Researcher: The target is a DUF4158 domain-containing protein from Salmonella enterica, possibly a single domain of it: MDACDTAYPRLKSNITTYQLERWYTPTGEEQDFCSKSLRDGQYKLGFFLLLKTFQCLGYFVTTAYIPGSIINHIASTEALKAEPQQLVAYDSSRTRRHHIGLIRTFLNVKPFSAKGRMLMMQAMAACALTKN

The starting binder is a nanobody, numbered sequentially along its chain: QVQLQESGGGLVQAGGSLRLSCAVSGITVSNSVLYWYRQAPGKQRELVAIIRLDGYTNYADSAKGRFTISRDNTKNTVYLQMDNLKPEDTAVYYCNALGKDIYYWGQGTQVTVSS

Structure prediction before any mutation:
């Protein structure tokens, strides 16, 4: 858990296009995991939002607190519609709790390589650099 | 205590405009996620608009292009500008805020659009 003074993700209004592409774009492996694990596409956007922000923060937040720039980026890259009612429903859903379990399993079964540790540390550093 | 007070509702002819206001006390709008909902008689309450912490907005399809959510951090107030109103927009409109992990609701303001 970082030393953030809010429950809100540290990436605020100064998130650059480079940072969005580098840290908040689902990988092919993550897309494959989502396709194999989710039975339908209804909450696919919520899943990716949880996954990508958890990788940055080290903890899970509701989608309500996720910056709209991140939401729009992931929706666009995954060709998903950012339906606001669906995200509100997701945040209190049993499905969100299930997705948290899936994400923990996915990330915990991957061995930390020196390269993988480097990428995670770079993501956490990028979150800190958006702070004024 | 956190309070949300809506105002600006009323009777307007189709094609007209109204601006709803939501005065917020006890929490700051700049640190809150702000919503407008509406509920027509006999219908489920539906989300109309969101303004997120970073200022990005999202709208229900029924509101997109006609309604604009905004906030004024100095007045601690949230607005819903409603243009090109239709009879289908007749509803009680509710301000809603997520702040400090708690949802707060206003009492609602009636909007009636006549044909």
């Amino acid at each position: 858990m970082d030393a953030c003074d809010t429950a809100y993700p540290r990436l605020k209004s100064n998130i650059t296009t480079y940072q969005l592409e580098r840290w908040y774009t689902p990988t092919g492996e993550e897309q494959d995991f989502c396709s194999k694990s989710l039975r339908d596409g209804q909450y696919k956007l919520g899943f990716f939002l949880l996954l990508k922000t958890f990788q940055c923060l080290g903890y899970f937040v509701t989608t309500a607190y996720i910056p709209g720039s991140i939401i729009n980026h992931i929706a666009s890259t995954e060709a998903l519609k950012a339906e606001p009612q669906q995200l509100v429903a997701y945040d209190s859903s049993r499905t969100r709790r299930h997705h948290i379990g899936l994400i923990r399993t996915f990330l915990n079964v991957k061995p930390f390589s020196a390269k993988g540790r480097m990428l995670m540390m770079q993501a956490m550093a990028a979150c800190a650099l958006t702070k004024n | 205590q956190v309070q949300l007070q809506e105002s600006g509702g009323g009777l307007v002819q189709a094609g007209g405009s109204l601006r709803l206001s939501c005065a917020v006390s006890g929490i700051t709008v700049s640190n809150s996620v702000l919503y407008w909902y509406r509920q027509a008689p006999g219908k489920q309450r539906e989300l109309v608009a969101i303004i997120r912490l970073d200022g990005y907005t999202n709208y229900a399809d029924s509101a997109k292009g006609r309604f604009t959510i905004s906030r004024d951090n100095t007045k601690n107030t949230v607005y819903l500008q409603m243009d090109n109103l239709k009879p289908e927009d007749t509803a009680v409109y509710y301000c809603n805020a997520l702040g400090k992990d708690i949802y707060y609701w206003g009492q609602g303001t009636q909007v009636t659009v006549s044909s």

Where does it sit?

Modeller: All structures and binding outcomes here come from prediction, not measurement. The site includes the target's stretch from Thr62 to Asn72 and a helix bearing Pro84 and Gln85. In the binder's CDR2, Asp54 rests on target Pro67 and hydrogen-bonds to the backbone of Gly68 and Ser69. In CDR3, Leu98 and Asp101 engage target Tyr65, while framework Leu47 lies against target Pro84 and Gln85.

Researcher: Does editing the binder's Val33 to Ile and Asp54 to Ser strengthen binding?

Modeller: No, predicted binding gets far weaker, with no reliable pose. Val33, in CDR1, only grazes target Ala64 and Tyr65. Ser may be too short to replace Asp54's backbone hydrogen bonds, but either edit could be responsible.

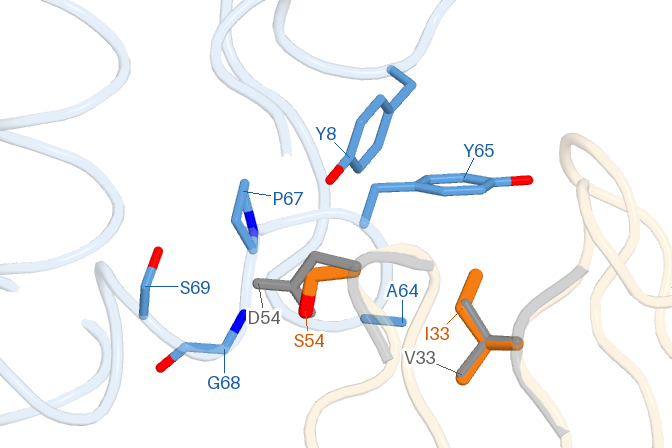
Val33 to Ile and Asp54 to Ser, overlaid on the earlier pose near target Tyr65 and Pro67, with old side chains gray, new ones orange and target residues blue. The close-ups each come from a single predicted structure, whose polar contacts are dashed; the text counts only contacts that most of the models share.

Researcher: True or false: Tyr35 to Glu would cost some predicted binding.

Modeller: True, a great deal, and no dependable pose remains. This CDR1 residue sits at the edge of contact with target Ala64 and Val88. A charge is probably poorly accommodated beside those nonpolar side chains.

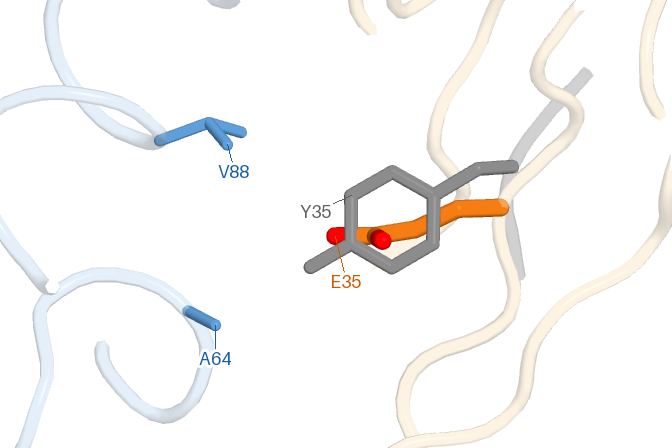
Tyr35 to Glu beside target Ala64 and Val88.

Researcher: With Val33 to Gln and Asp54 to Ile, does the variant bind less or more avidly than the current lead?

Modeller: Far less avidly in the prediction, which cannot place it with confidence. Gln brings polarity toward target Ala64, and Ile cannot hydrogen-bond through its side chain as Asp54 does. Their effects cannot be separated.

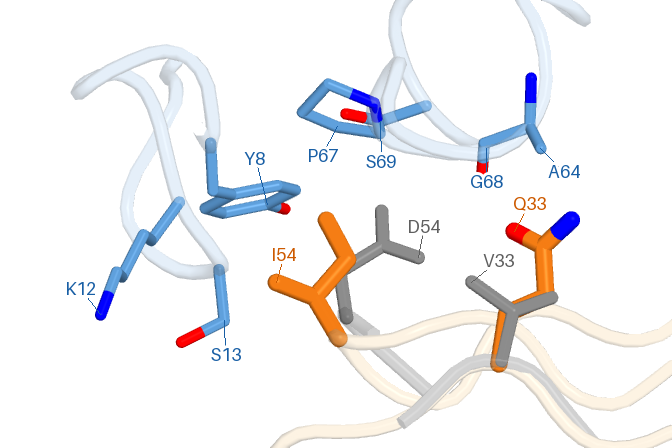
Val33 to Gln and Asp54 to Ile, overlaid on the earlier pose near target Ala64, Pro67 and Gly68.

Researcher: Which direction does binding move with Ile50 to Leu and Asp54 to Asn?

Modeller: Sharply downward, as modelled, with no settled pose. Ile50, in CDR2, only brushes target Pro84. Asn keeps Asp's shape but loses the charge and swaps an acceptor for a donor, which may suit the target's backbone poorly.

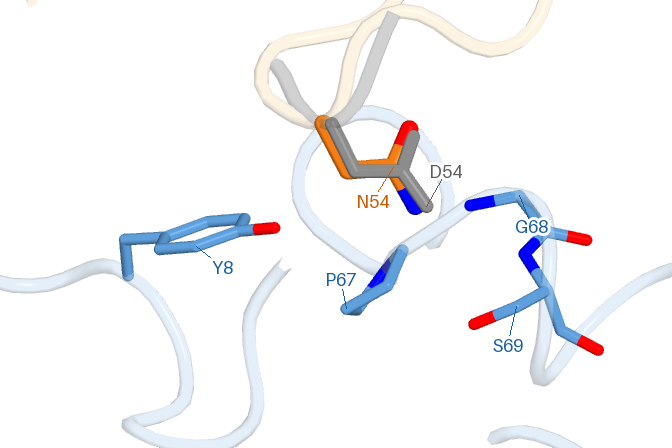
Asp54 to Asn, overlaid on the earlier pose beside target Pro67, Gly68 and Ser69.

Researcher: Do Tyr35 to Met and Asp101 to Gly strengthen binding?

Modeller: No, predicted binding stays about the same, so the starting design remains the lead. Met35 has no lasting contact. Gly101 loses the side-chain hydrogen bond to target Tyr65 but keeps the backbone one. Possibly compensating, binder Val33 settles against Tyr65 and Leu47 gains a backbone hydrogen bond to target Gln85.

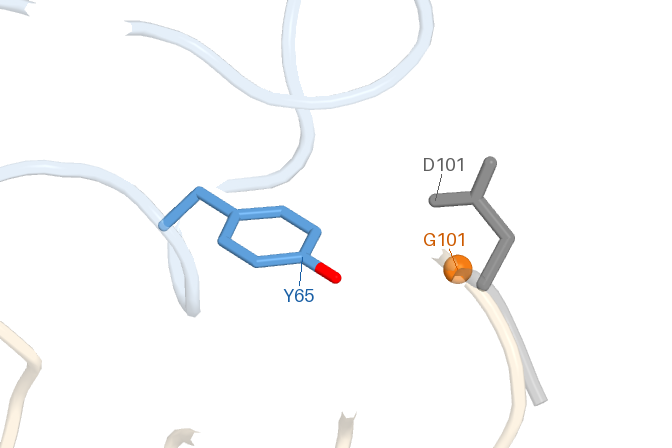
Asp101 to Gly beside target Tyr65.

Researcher: True or false: Leu53 to Phe would cost some binding.

Modeller: True, predicted binding is lost. In CDR2, Leu53 skims target Tyr8 and Tyr65, whereas Phe presses against Ser13, Tyr65 and Pro67. The extra contact does not explain the loss, though the ring might disturb neighbouring binder Asp54.

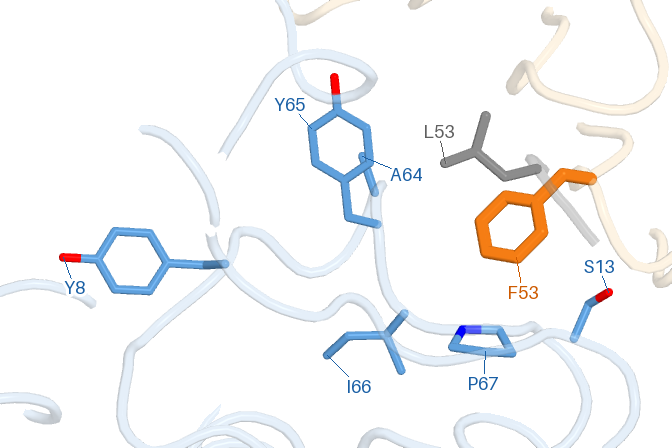
Leu53 to Phe among target Ser13, Tyr65 and Pro67.

Researcher: Does Ile50 to Leu alone bind less or more avidly?

Modeller: About equally avidly, by prediction, and it is not kept. Either side chain just reaches target Pro84, while binder Val33 and Arg52 gain contacts with target Ala64. This points to Asp54 to Asn as the damaging half of the earlier pair.

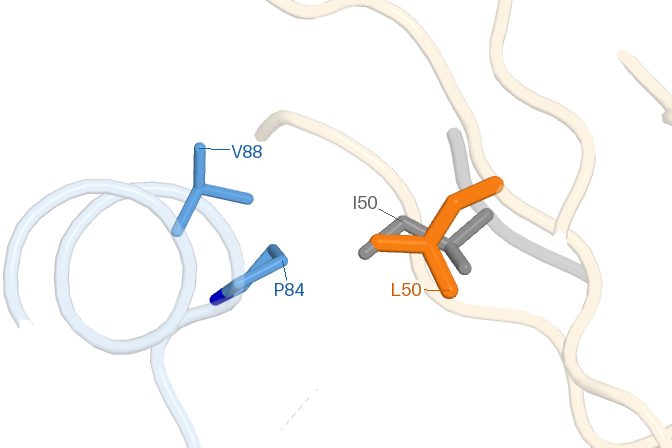
Ile50 to Leu near target Pro84 and Val88.

Researcher: Which direction does binding move with Gly99 to Phe?

Modeller: Upward in the prediction, and this variant becomes the current lead. Both residues make only glancing contact with target Tyr65, so contacts do not account for the gain. Replacing flexible Gly may steady CDR3.

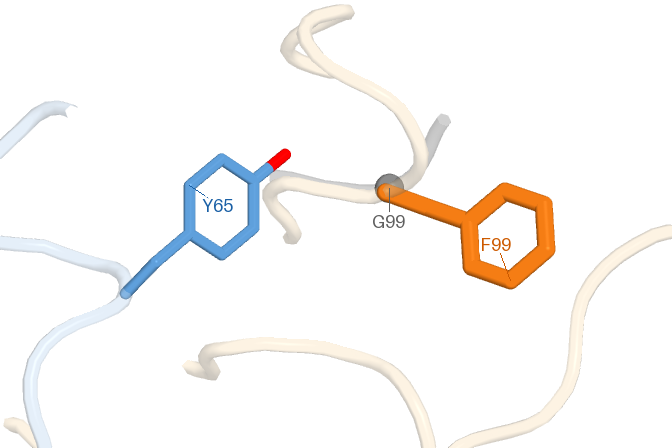
Gly99 to Phe near target Tyr65.

Researcher: Do Asp54 to Leu and Asp101 to Glu strengthen binding?

Modeller: No, computed binding gets far weaker, and the pose becomes uncertain. Glu lengthens a side chain that hydrogen-bonds to target Tyr65. Leu removes the carboxylate facing target Gly68 and Ser69, the likelier cause given the other variants at 54.

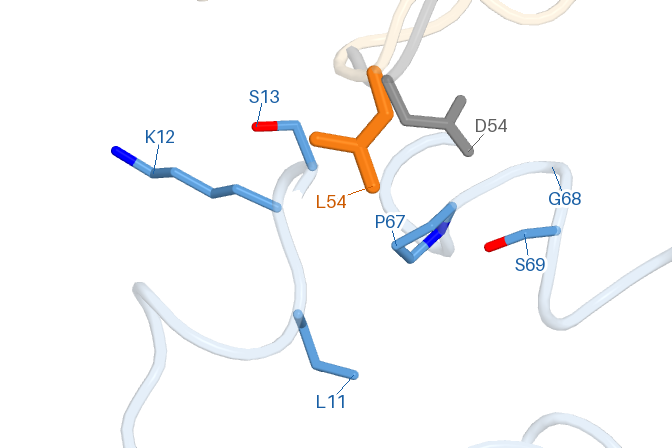
Asp54 to Leu, overlaid on the earlier pose near target Ser13, Pro67 and Gly68.

Researcher: True or false: Tyr56 to Ser with Leu98 to Ile would cost some binding.

Modeller: True, the predicted loss is large. In CDR2, Tyr56 lies against target Gly68 and Asn72 and hydrogen-bonds to the latter; Ser bonds to the Gly68 backbone instead. Leu98 rests on target Tyr65, but Ile, branching closer to the backbone, hardly reaches it. Either lost contact could matter.

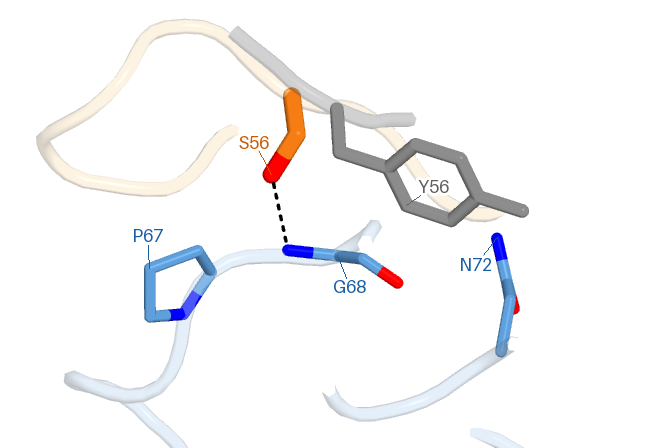
Tyr56 to Ser near target Gly68 and Asn72.

Researcher: With Tyr56 to Ser and Asn58 to Ala, is binding less or more avid?

Modeller: More avid, as predicted, and both edits enter the current lead. Ser56 again bonds to the target's Gly68 backbone, while binder Arg52 loses a hydrogen bond to target Thr63. Ala58 keeps Asn's contact with target Pro84, whose nonpolar ring may prefer a methyl group. Neither edit earns sole credit, but Ser56 is evidently acceptable, casting suspicion on Ile98 in the previous variant.

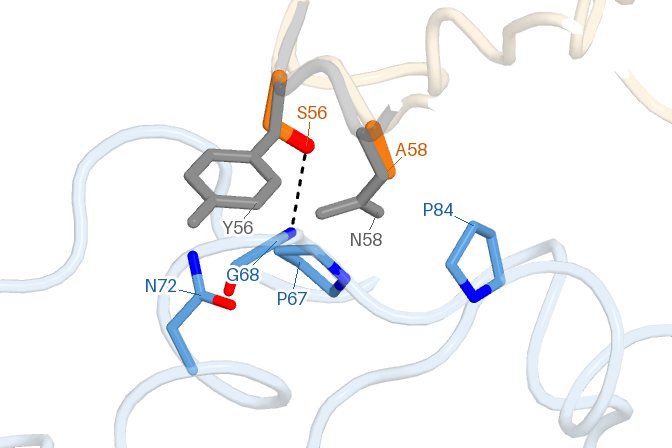
Tyr56 to Ser and Asn58 to Ala near target Gly68, Asn72 and Pro84.

Researcher: Which direction does binding move with Val33 to Trp and Arg52 to Leu?

Modeller: Steeply downward in the model, leaving no trustworthy pose. Val33 now fits against target Ala64 and Tyr65, where Trp may be too bulky. Leu may also lack the reach of Arg52, which extends from CDR2 to target Gly68 and Ile71.

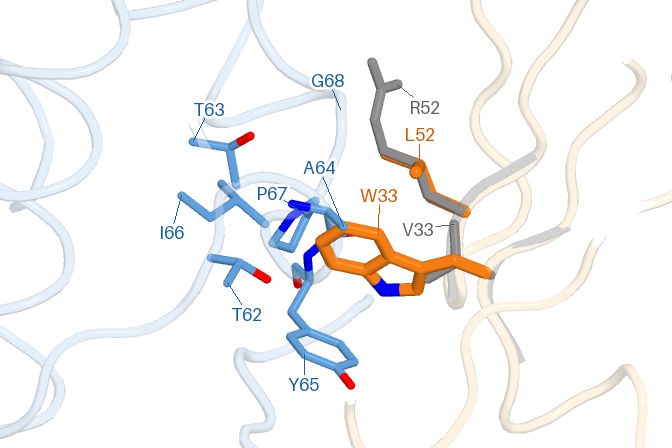
Val33 to Trp and Arg52 to Leu, overlaid on the earlier pose near target Ala64, Tyr65 and Gly68.

Researcher: Does Phe99 to Trp strengthen binding?

Modeller: No, predicted binding stays about the same, and Phe stays. Neither ring touches the target consistently, so the added bulk seems to have nothing to grip.

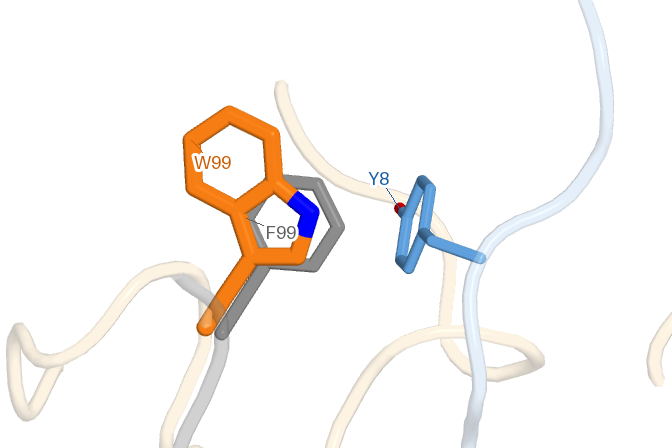
Phe99 to Trp, shown with target Tyr8.

Researcher: True or false: Asp101 to Asn would cost some binding.

Modeller: False; predicted binding is retained, though the lead keeps Asp. As with Gly, the side-chain hydrogen bond to target Tyr65 disappears and the backbone one survives, suggesting the side-chain bond is dispensable.

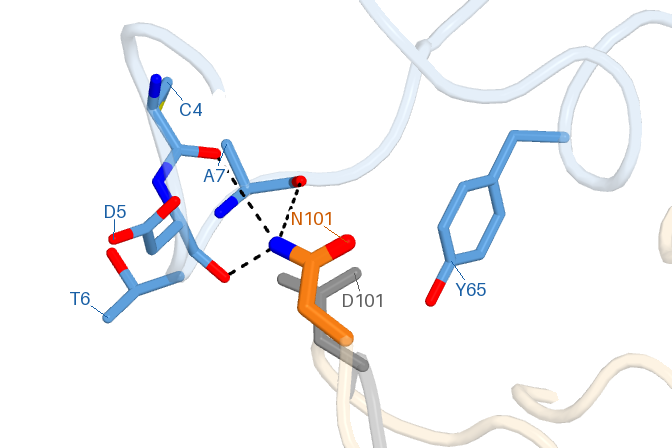
Asp101 to Asn beside target Tyr65.

Researcher: With Tyr35 to Phe and Phe99 to His, does the variant bind less or more avidly?

Modeller: More avidly, the prediction says, making it the current lead. Without the hydroxyl, Phe35 nestles against target Ala64, plausibly a better nonpolar match. His99 lightly touches target Tyr65. Binder Leu98 gains contact with target Thr62, and Lys100 gains a backbone hydrogen bond to Tyr65 as Asp101 loses its side-chain one. The gain belongs to the pair.

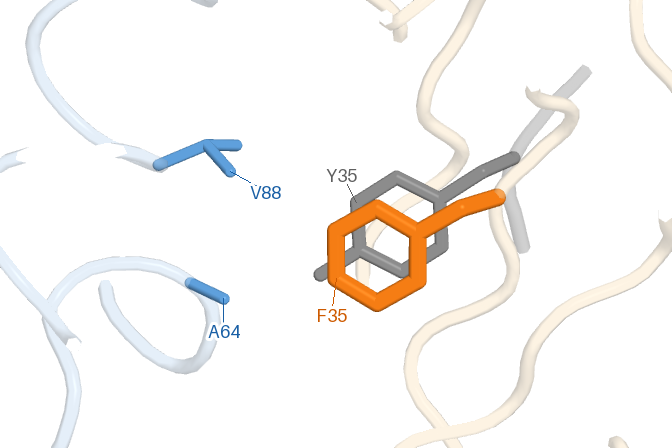
Tyr35 to Phe beside target Ala64 and Val88.

Researcher: Which direction does binding move with Leu53 to Phe and His99 to Gln?

Modeller: Downward, as computed. Gln99 grazes target Tyr65 as His does. Leu53 rests on Tyr65, and Phe spreads onto target Tyr8 and Pro9 too, but binder Phe35 and Leu98 lose their contacts with Ala64 and Thr62. The ring may shift the binder, consistent with its earlier loss, although Gln could contribute.

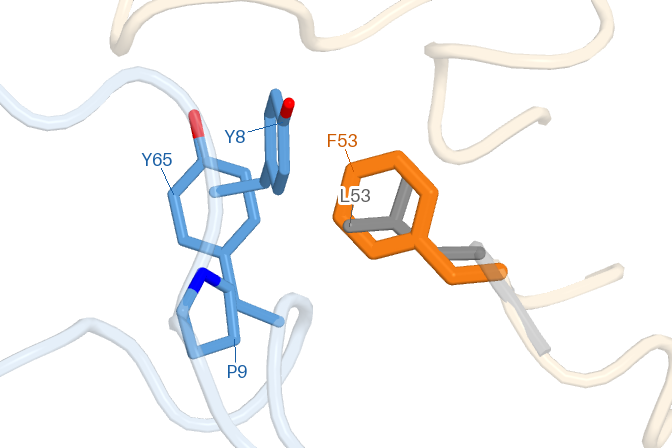
Leu53 to Phe among target Tyr8, Pro9 and Tyr65.

Researcher: Which design is best overall?

Modeller: The one carrying Tyr35 to Phe, Tyr56 to Ser, Asn58 to Ala and Gly99 to His. Its modelled interface is confident, and it is predicted to bind far better than the start.

Its sequence is: QVQLQESGGGLVQAGGSLRLSCAVSGITVSNSVLFWYRQAPGKQRELVAIIRLDGSTAYADSAKGRFTISRDNTKNTVYLQMDNLKPEDTAVYYCNALHKDIYYWGQGTQVTVSS

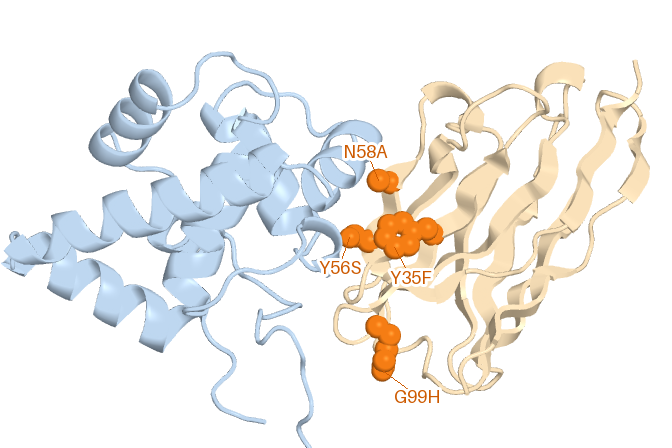
The final complex, with the target pale blue, the binder pale orange and side chains that differ from the start as orange spheres.

Researcher: What does this target want from a binder?

Modeller: The predictions favor Asp54 against target Pro67 and the Gly68 backbone; every variant replacing it fares far worse, although each carries another edit. Around target Ala64 and Tyr65, they favor nonpolar Val33, Phe35, Leu53 and Leu98, plus backbone hydrogen bonds from positions 100 and 101. The best design also keeps long Arg52 against target Ile71, small polar Ser56 at Gly68, and nonpolar Leu47 and Ala58 on Pro84. Position 99 does better with a ring than with Gly, and the side chain at 101 appears forgiving.

They disfavor Glu at 35 and Phe at 53 and, less certainly because the edits are paired, Ile at 98, Leu at 52 and anything larger than Val at 33.